The target was the bacterial molybdenum cofactor biosynthesis protein MoaD: MEIKVRLFATLREGRGKELMISLDDHPTTQMIIDQLNIKKEDVAILLINGRDGALDRVLEKTDVVSLFPPVGGG

The starting binder was an antibody Fv: VH: QVQLQESGPGLVKPSETLSLTCTVSGGSIEFNVWSWIRQPPGKGLEWIGYIYSTGKAKYNPSLKSRVTISVDTAKNQFSLNLNSVTAADTAVYYCARVGYFLQGDRIYIAWLEVWGQGTPVTVSS VL: DIVMTQSPLSLPVTPGEPASMSCRSSQSLVNSDGTSLLDWYLQKPGQSPQLLIYLASNRASGVSDRFSGSGSGTNFTLKISRVEAEDVGVYYCMQSRKLPFTFGPGTKVDIK

Binder residues are marked HC (heavy chain) or LC (light chain) and numbered sequentially along each chain, while unmarked residues belong to the target. All structures and effects reported here are model predictions that have not been verified by experiment.

The site comprised a largely hydrophobic patch (F8, V43 to L47, L55 and F68), nearby charges (R12, K40, E41 and D52) and the C-terminal tail, P70 to G74. In the starting design, HC F31, Y52, Y100, L102 and I107 covered the patch, while HC E30 formed a salt bridge with K40 and HC D105 with R12 and K17. This design was the first reference, the best design so far, from which each candidate was made and against which it was judged.

## Candidate 1

The predicted effect of HC K56→M and HC I107→F on binding was neutral. In CDR-H2, methionine kept the lysine's contact with P70 and extended to V71 and G72. In CDR-H3, phenylalanine retained the packing on I45 and F68 and added V71. The broader hydrophobic contact brought no net gain, and the reference was unchanged.

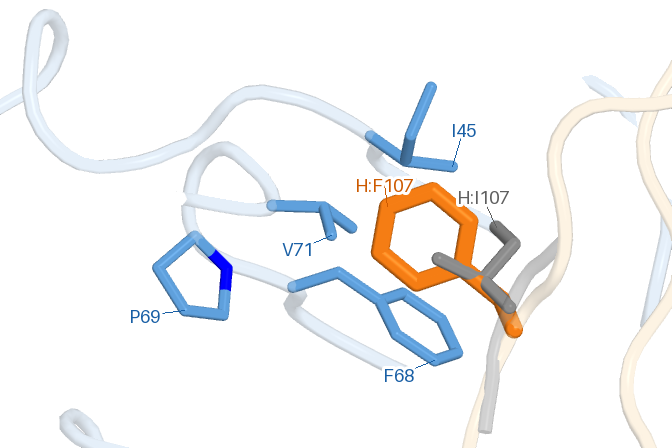
HC I107→F near target I45, F68 and V71, with the old side chain in gray, the new one in orange and target residues in blue. In every panel, a dashed line is a polar contact in that particular model; some don't hold up in repeat predictions, and the text doesn't count them.

## Candidate 2

Predicted binding with HC F31→L, HC T54→R and HC I107→R trailed that of the reference by a wide margin. No reliable pose emerged. Originally, HC F31 lay against V43, L46 and L55, HC T54 against E41 and A44, and HC I107 against I45 and F68. Removing an aromatic ring and bringing long, charged side chains to a hydrophobic surface could each have been costly.

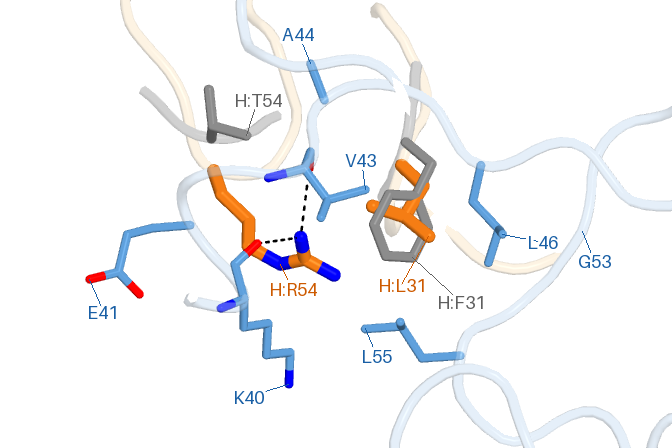
HC F31→L and HC T54→R near target E41, V43, A44, L46 and L55.

## Candidate 3

Swapping in HC F31→Y, HC Y50→Q and LC R97→H was expected to leave a much weaker binder. The complex could not be modelled with confidence. HC Y50 had only grazed V71, and LC R97 had no stable contact. The added hydroxyl may have suited V43, L46 and L55 poorly, although the other replacements could have disturbed the support of the binding loops.

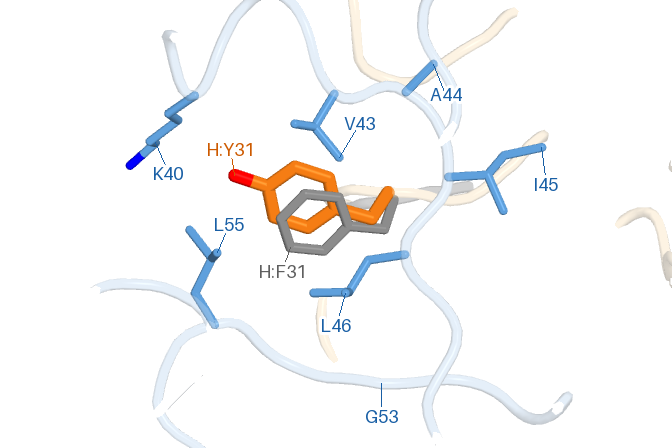
HC F31→Y near target V43, L46 and L55.

## Candidate 4

The HC N32→P variant, modelled with the target, appeared to be a weaker binder. The asparagine had made only marginal contact with A44 and D52, and the variant had no dependable pose. Proline restricts the backbone and lacks an amide hydrogen, so it may have distorted CDR-H1 next to HC F31.

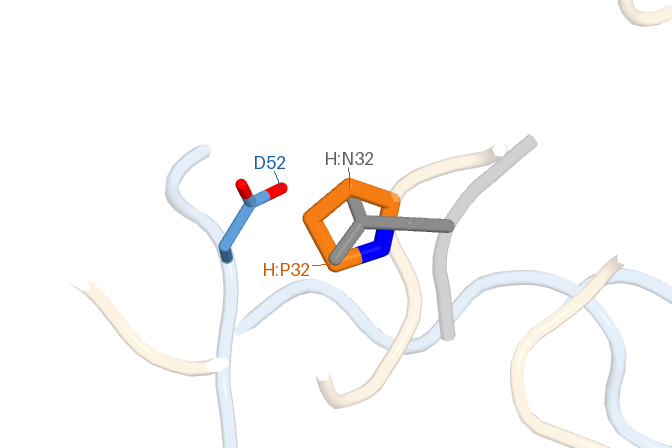
HC N32→P near target D52.

## Candidate 5

Comparing HC L102→D, HC I107→T and LC S96→N with the reference, the advantage in predicted binding went to the reference. The variant's placement was uncertain. HC L102 had packed against F8 and F68, and HC I107 against I45 and F68, whereas LC S96 had no consistent contact. A carboxylate and a small polar side chain probably covered this hydrophobic surface poorly.

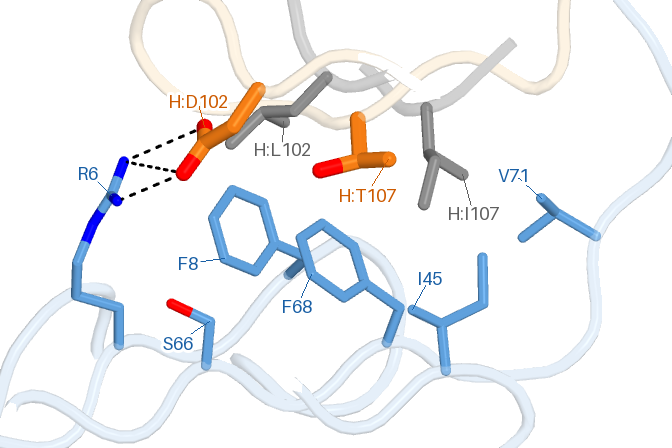
HC L102→D and HC I107→T near target F8, I45 and F68.

## Candidate 6

Computed binding placed HC Y52→F about level with the reference. Phenylalanine preserved the packing on A44, P70 and V71 but lost the hydrogen bond to the V71 backbone. The ring therefore seemed to matter more than the hydroxyl. The reference kept its tyrosine.

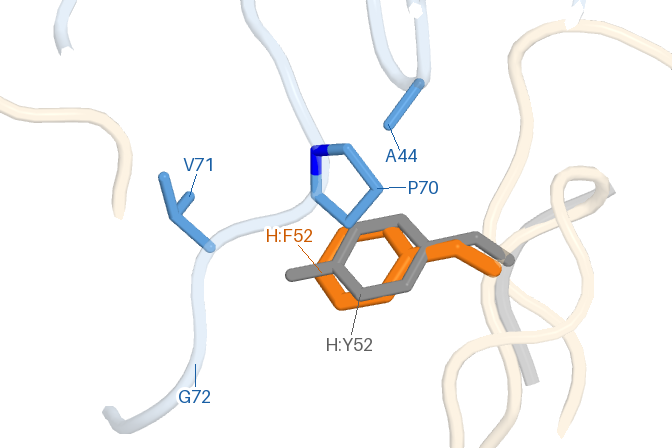
HC Y52→F near target A44, P70 and V71.

## Candidate 7

The predicted effect of HC K56→R on binding was negative. Lysine had rested on P70, but arginine yielded no trustworthy pose. The charge was conserved, and methionine had been tolerated in candidate 1, so the broad guanidinium group may have fitted less well than a slender chain. The contacts could not confirm this.

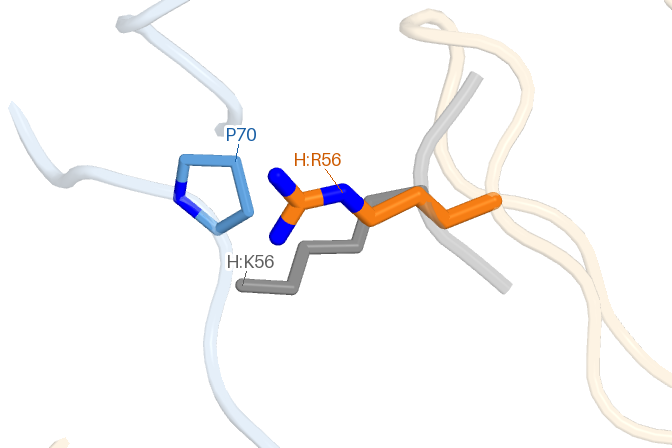
HC K56→R near target P70.

## Candidate 8

Modelled binding with HC T54→D, HC L102→D and LC R97→F fell far behind that of the reference. The binding geometry remained unresolved. Aspartate at HC 54 risked repulsion from E41, and aspartate at HC 102 again put a charge where leucine had met F8 and F68. LC R97 had no steady contact to lose, and no single replacement could be blamed.

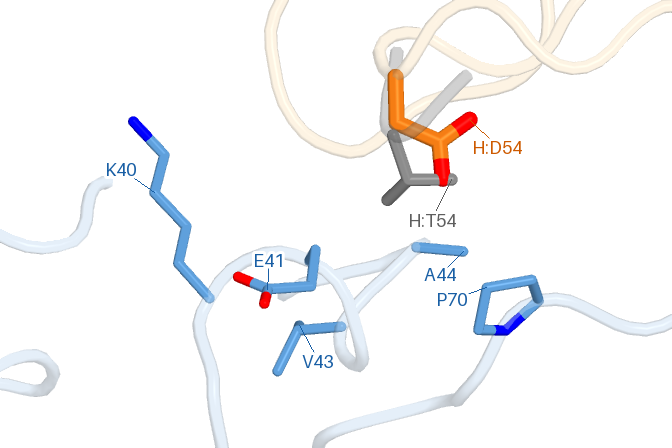
HC T54→D near target E41 and A44.

## Candidate 9

Introducing HC F31→V, HC T54→R and HC L102→D was predicted to weaken binding. Again there was no reliable pose. Valine offered less reach toward V43, L46 and L55, arginine was bulky for the space beside A44, and aspartate was a poor chemical match for F8 and F68. Any of these could have contributed.

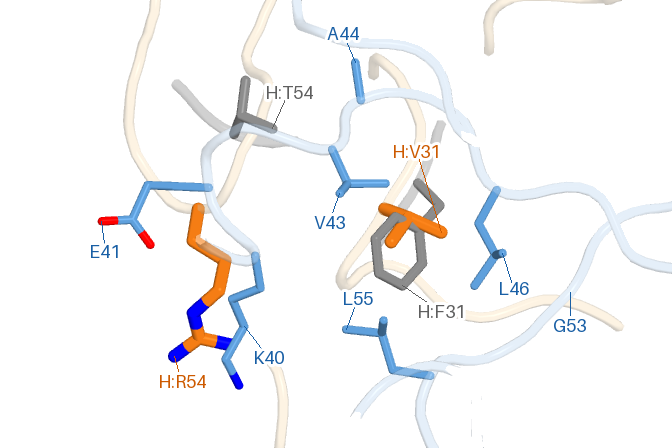
HC F31→V and HC T54→R near target E41, V43, A44, L46 and L55.

## Candidate 10

With HC F31→Y, HC S53→T and HC T54→A, the modelled variant seemed a weaker binder. Its orientation on the target was unclear. HC S53 had only brushed A44, while the other two residues had packed directly on the target. Every candidate altering HC F31 or HC T54 had now lost ground, although neither position had been changed alone.

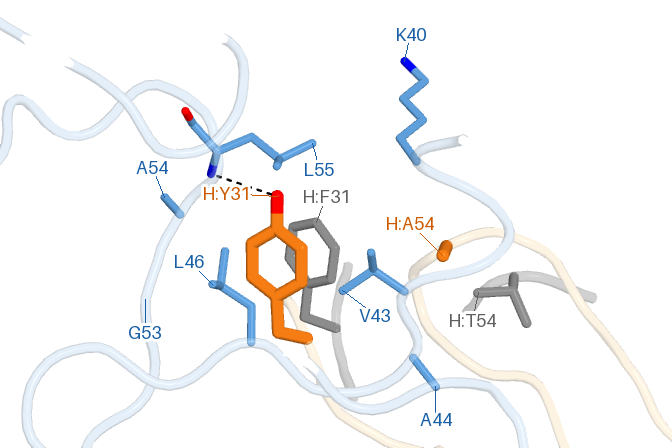
HC F31→Y and HC T54→A near target V43, A44, L46 and L55.

## Candidate 11

For HC K58→Y and HC D105→E, predicted binding favored the variant over the reference. Where lysine had scarcely reached G72, tyrosine packed on V71 and G72 and hydrogen-bonded to the G72 backbone. Glutamate kept the salt bridge with R12 but not that with K17, and HC Y52 gained contact with I45. Glycine leaves its backbone accessible to a flat ring and a hydroxyl, making the tyrosine a plausible but unproven source of the gain. Both replacements entered the new reference.

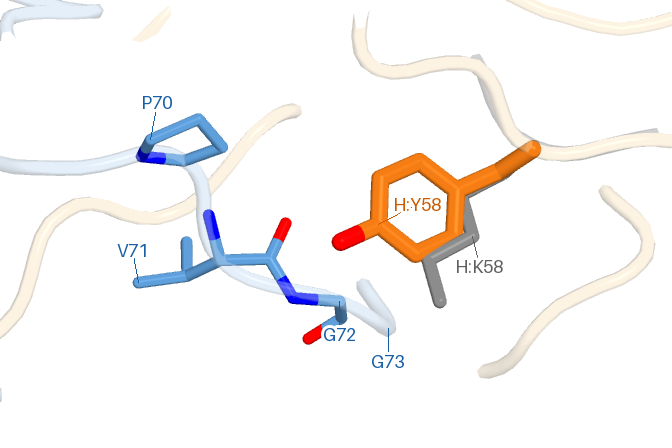
HC K58→Y near target V71 and G72.

## Candidate 12

Computed binding put HC Y52→W with HC R97→H below the reference. Tryptophan retained the packing on A44, I45, P70 and V71 and the hydrogen bond to the V71 backbone. Histidine lost the arginine's faint contact with D52, while HC F31 gained I45. These small differences did not explain the decline.

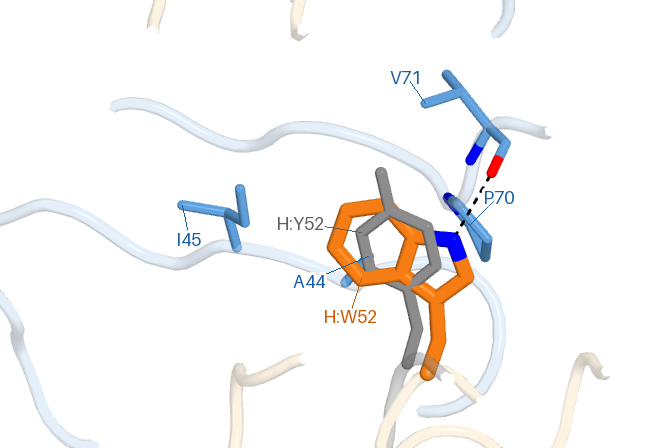
HC Y52→W near target A44, I45, P70 and V71.

## Candidate 13

The predicted effect of HC I109→K on binding was strongly positive. Isoleucine at this CDR-H3 position had hardly contacted G74. Lysine hydrogen-bonded to the backbone of V71 and G72, and its own main chain bonded to that of G74. Its long, amine-tipped side chain apparently suited the tail's exposed carbonyls, outweighing a lost contact between HC T54 and P70. This single replacement was carried into the new reference.

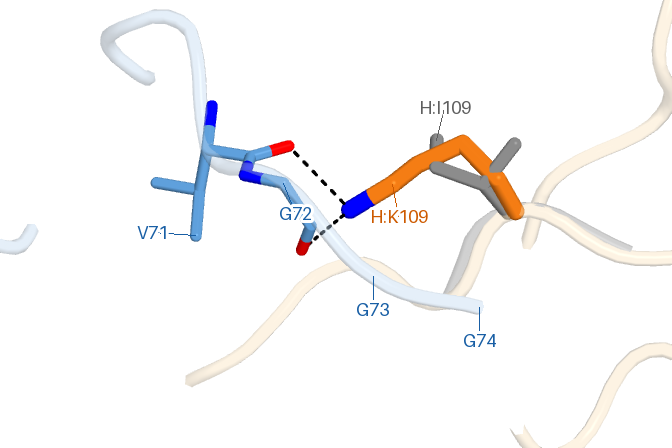
HC I109→K near target V71, G72 and G74.

## Candidate 14

Predicted binding with HC N32→K, HC I107→L and LC K98→Q surpassed that of the reference. Lysine turned the asparagine's marginal contact with D52 into packing and a salt bridge. Leucine reached both I45 and F68, where the reference's isoleucine packed only on F68, and glutamine newly grazed G74. Packing also appeared between HC F31 and K40, HC Y100 and D52, and HC L102 and F8. Charge pairing and a closer hydrophobic fit may both have helped, and the reference took on all three replacements.

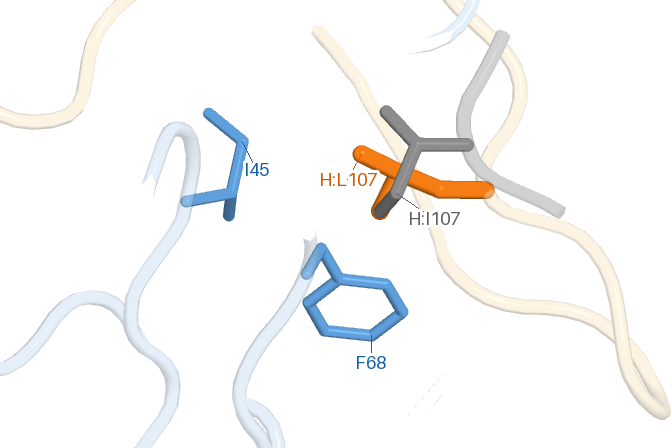
HC I107→L near target I45 and F68.

## Candidate 15

Swapping in HC K32→S, HC E105→D and HC K109→I was expected to weaken binding greatly. Serine lost the salt bridge with D52 and only skimmed A44 and I45. Isoleucine packed on G74 and kept the main-chain bond there, but lost the hydrogen bonds to V71 and G72. Aspartate still paired with R12. Packing of HC F31 on K40, HC Y52 on I45 and HC Y100 on D52 also disappeared. Removal of the lysines was the likeliest cause, consistent with candidate 13.

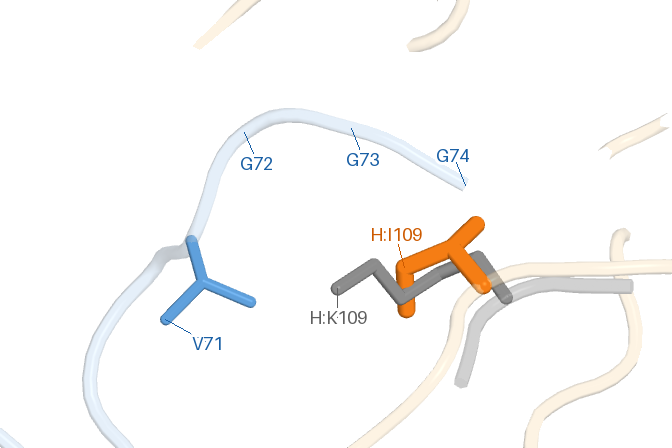
HC K109→I near target V71, G72 and G74.

## Candidate 16

In the modelled complex, the HC Y100→M variant appeared to be a far weaker binder. Methionine still packed on I45 but lost the tyrosine's packing and hydrogen bond with D52. HC Y52 also lost A44 and P70, and HC Y50 lost its hydrogen bond to the G73 backbone. New contacts, from HC K32 to G53, HC L102 to L47 and HC G104 to R6, did not compensate. The tyrosine probably held the wider interface in register by engaging hydrophobic and acidic neighbors at once.

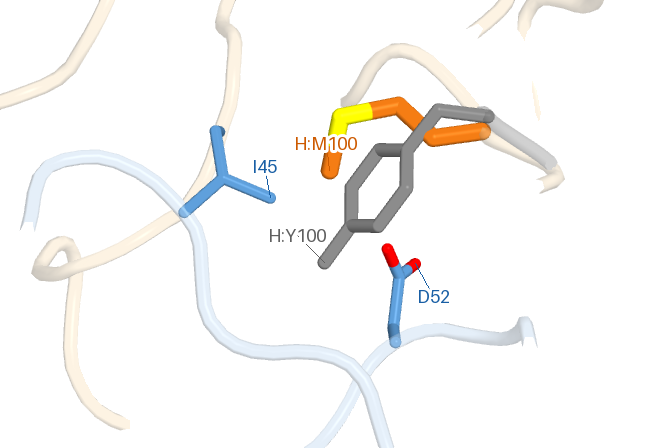
HC Y100→M near target I45 and D52, with the old binder laid onto the new pose.

## Candidate 17

Comparing HC Y58→P, HC Y108→D and LC L99→V with the reference, predicted binding heavily favored the reference. No dependable pose was found. All three original residues had held the tail, with HC Y58 on V71 and G72, HC Y108 on G74 and LC L99 on G73. Smaller side chains probably loosened this enclosure, and proline could not supply the tyrosine's hydrogen bond.

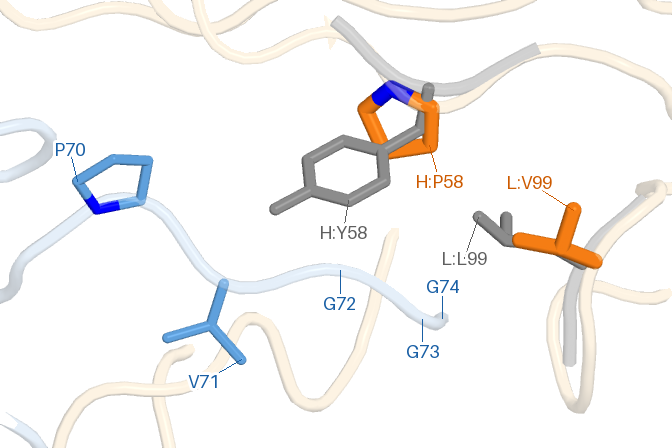
HC Y58→P and LC L99→V near target V71 to G74, with the variant laid onto the earlier design's pose.

## Final design and target preferences

Candidate 14 was the best design overall, with a confidently modelled interface and predicted binding far above that of the start. It carried HC N32→K, HC K58→Y, HC D105→E, HC I107→L, HC I109→K and LC K98→Q.

Its sequence was: VH: QVQLQESGPGLVKPSETLSLTCTVSGGSIEFKVWSWIRQPPGKGLEWIGYIYSTGKAYYNPSLKSRVTISVDTAKNQFSLNLNSVTAADTAVYYCARVGYFLQGERLYKAWLEVWGQGTPVTVSS VL: DIVMTQSPLSLPVTPGEPASMSCRSSQSLVNSDGTSLLDWYLQKPGQSPQLLIYLASNRASGVSDRFSGSGSGTNFTLKISRVEAEDVGVYYCMQSRQLPFTFGPGTKVDIK

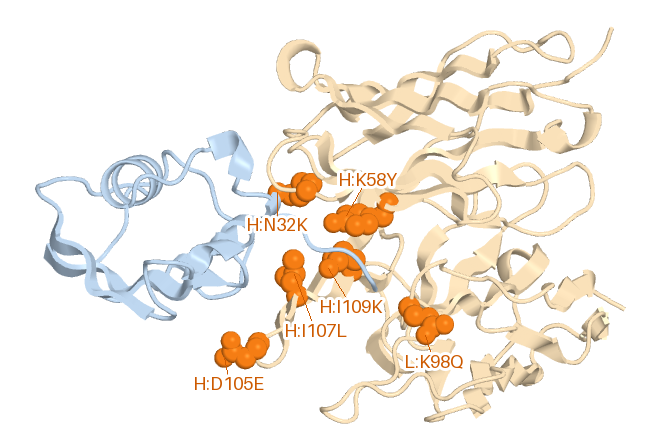
The final complex, with the target in pale blue, the binder in pale orange and side chains that differ from the start as orange spheres.

The predictions favored a binder that covered the hydrophobic patch and gripped the backbone of the tail. On the patch, they favored phenylalanine at HC 31, tyrosine or phenylalanine at HC 52, compact threonine at HC 54 and hydrophobic side chains at HC 102 and HC 107, with tyrosine at HC 100 spanning I45 and D52. Along the tail, they favored hydrogen-bond donors, most clearly lysine at HC 109 and probably tyrosine at HC 58, supported by HC Y50, R106 and Y108 and by LC L99 and F101. The best model also paired charges, with HC K32 facing D52, HC E30 facing K40 and HC E105 facing R12.

As single replacements, proline at HC 32, arginine at HC 56 and methionine at HC 100 were predicted to weaken binding. Evidence from combined replacements also argued against charged or polar groups facing F8, I45 and F68, against changing HC F31 or HC T54, and against shrinking the side chains around the tail.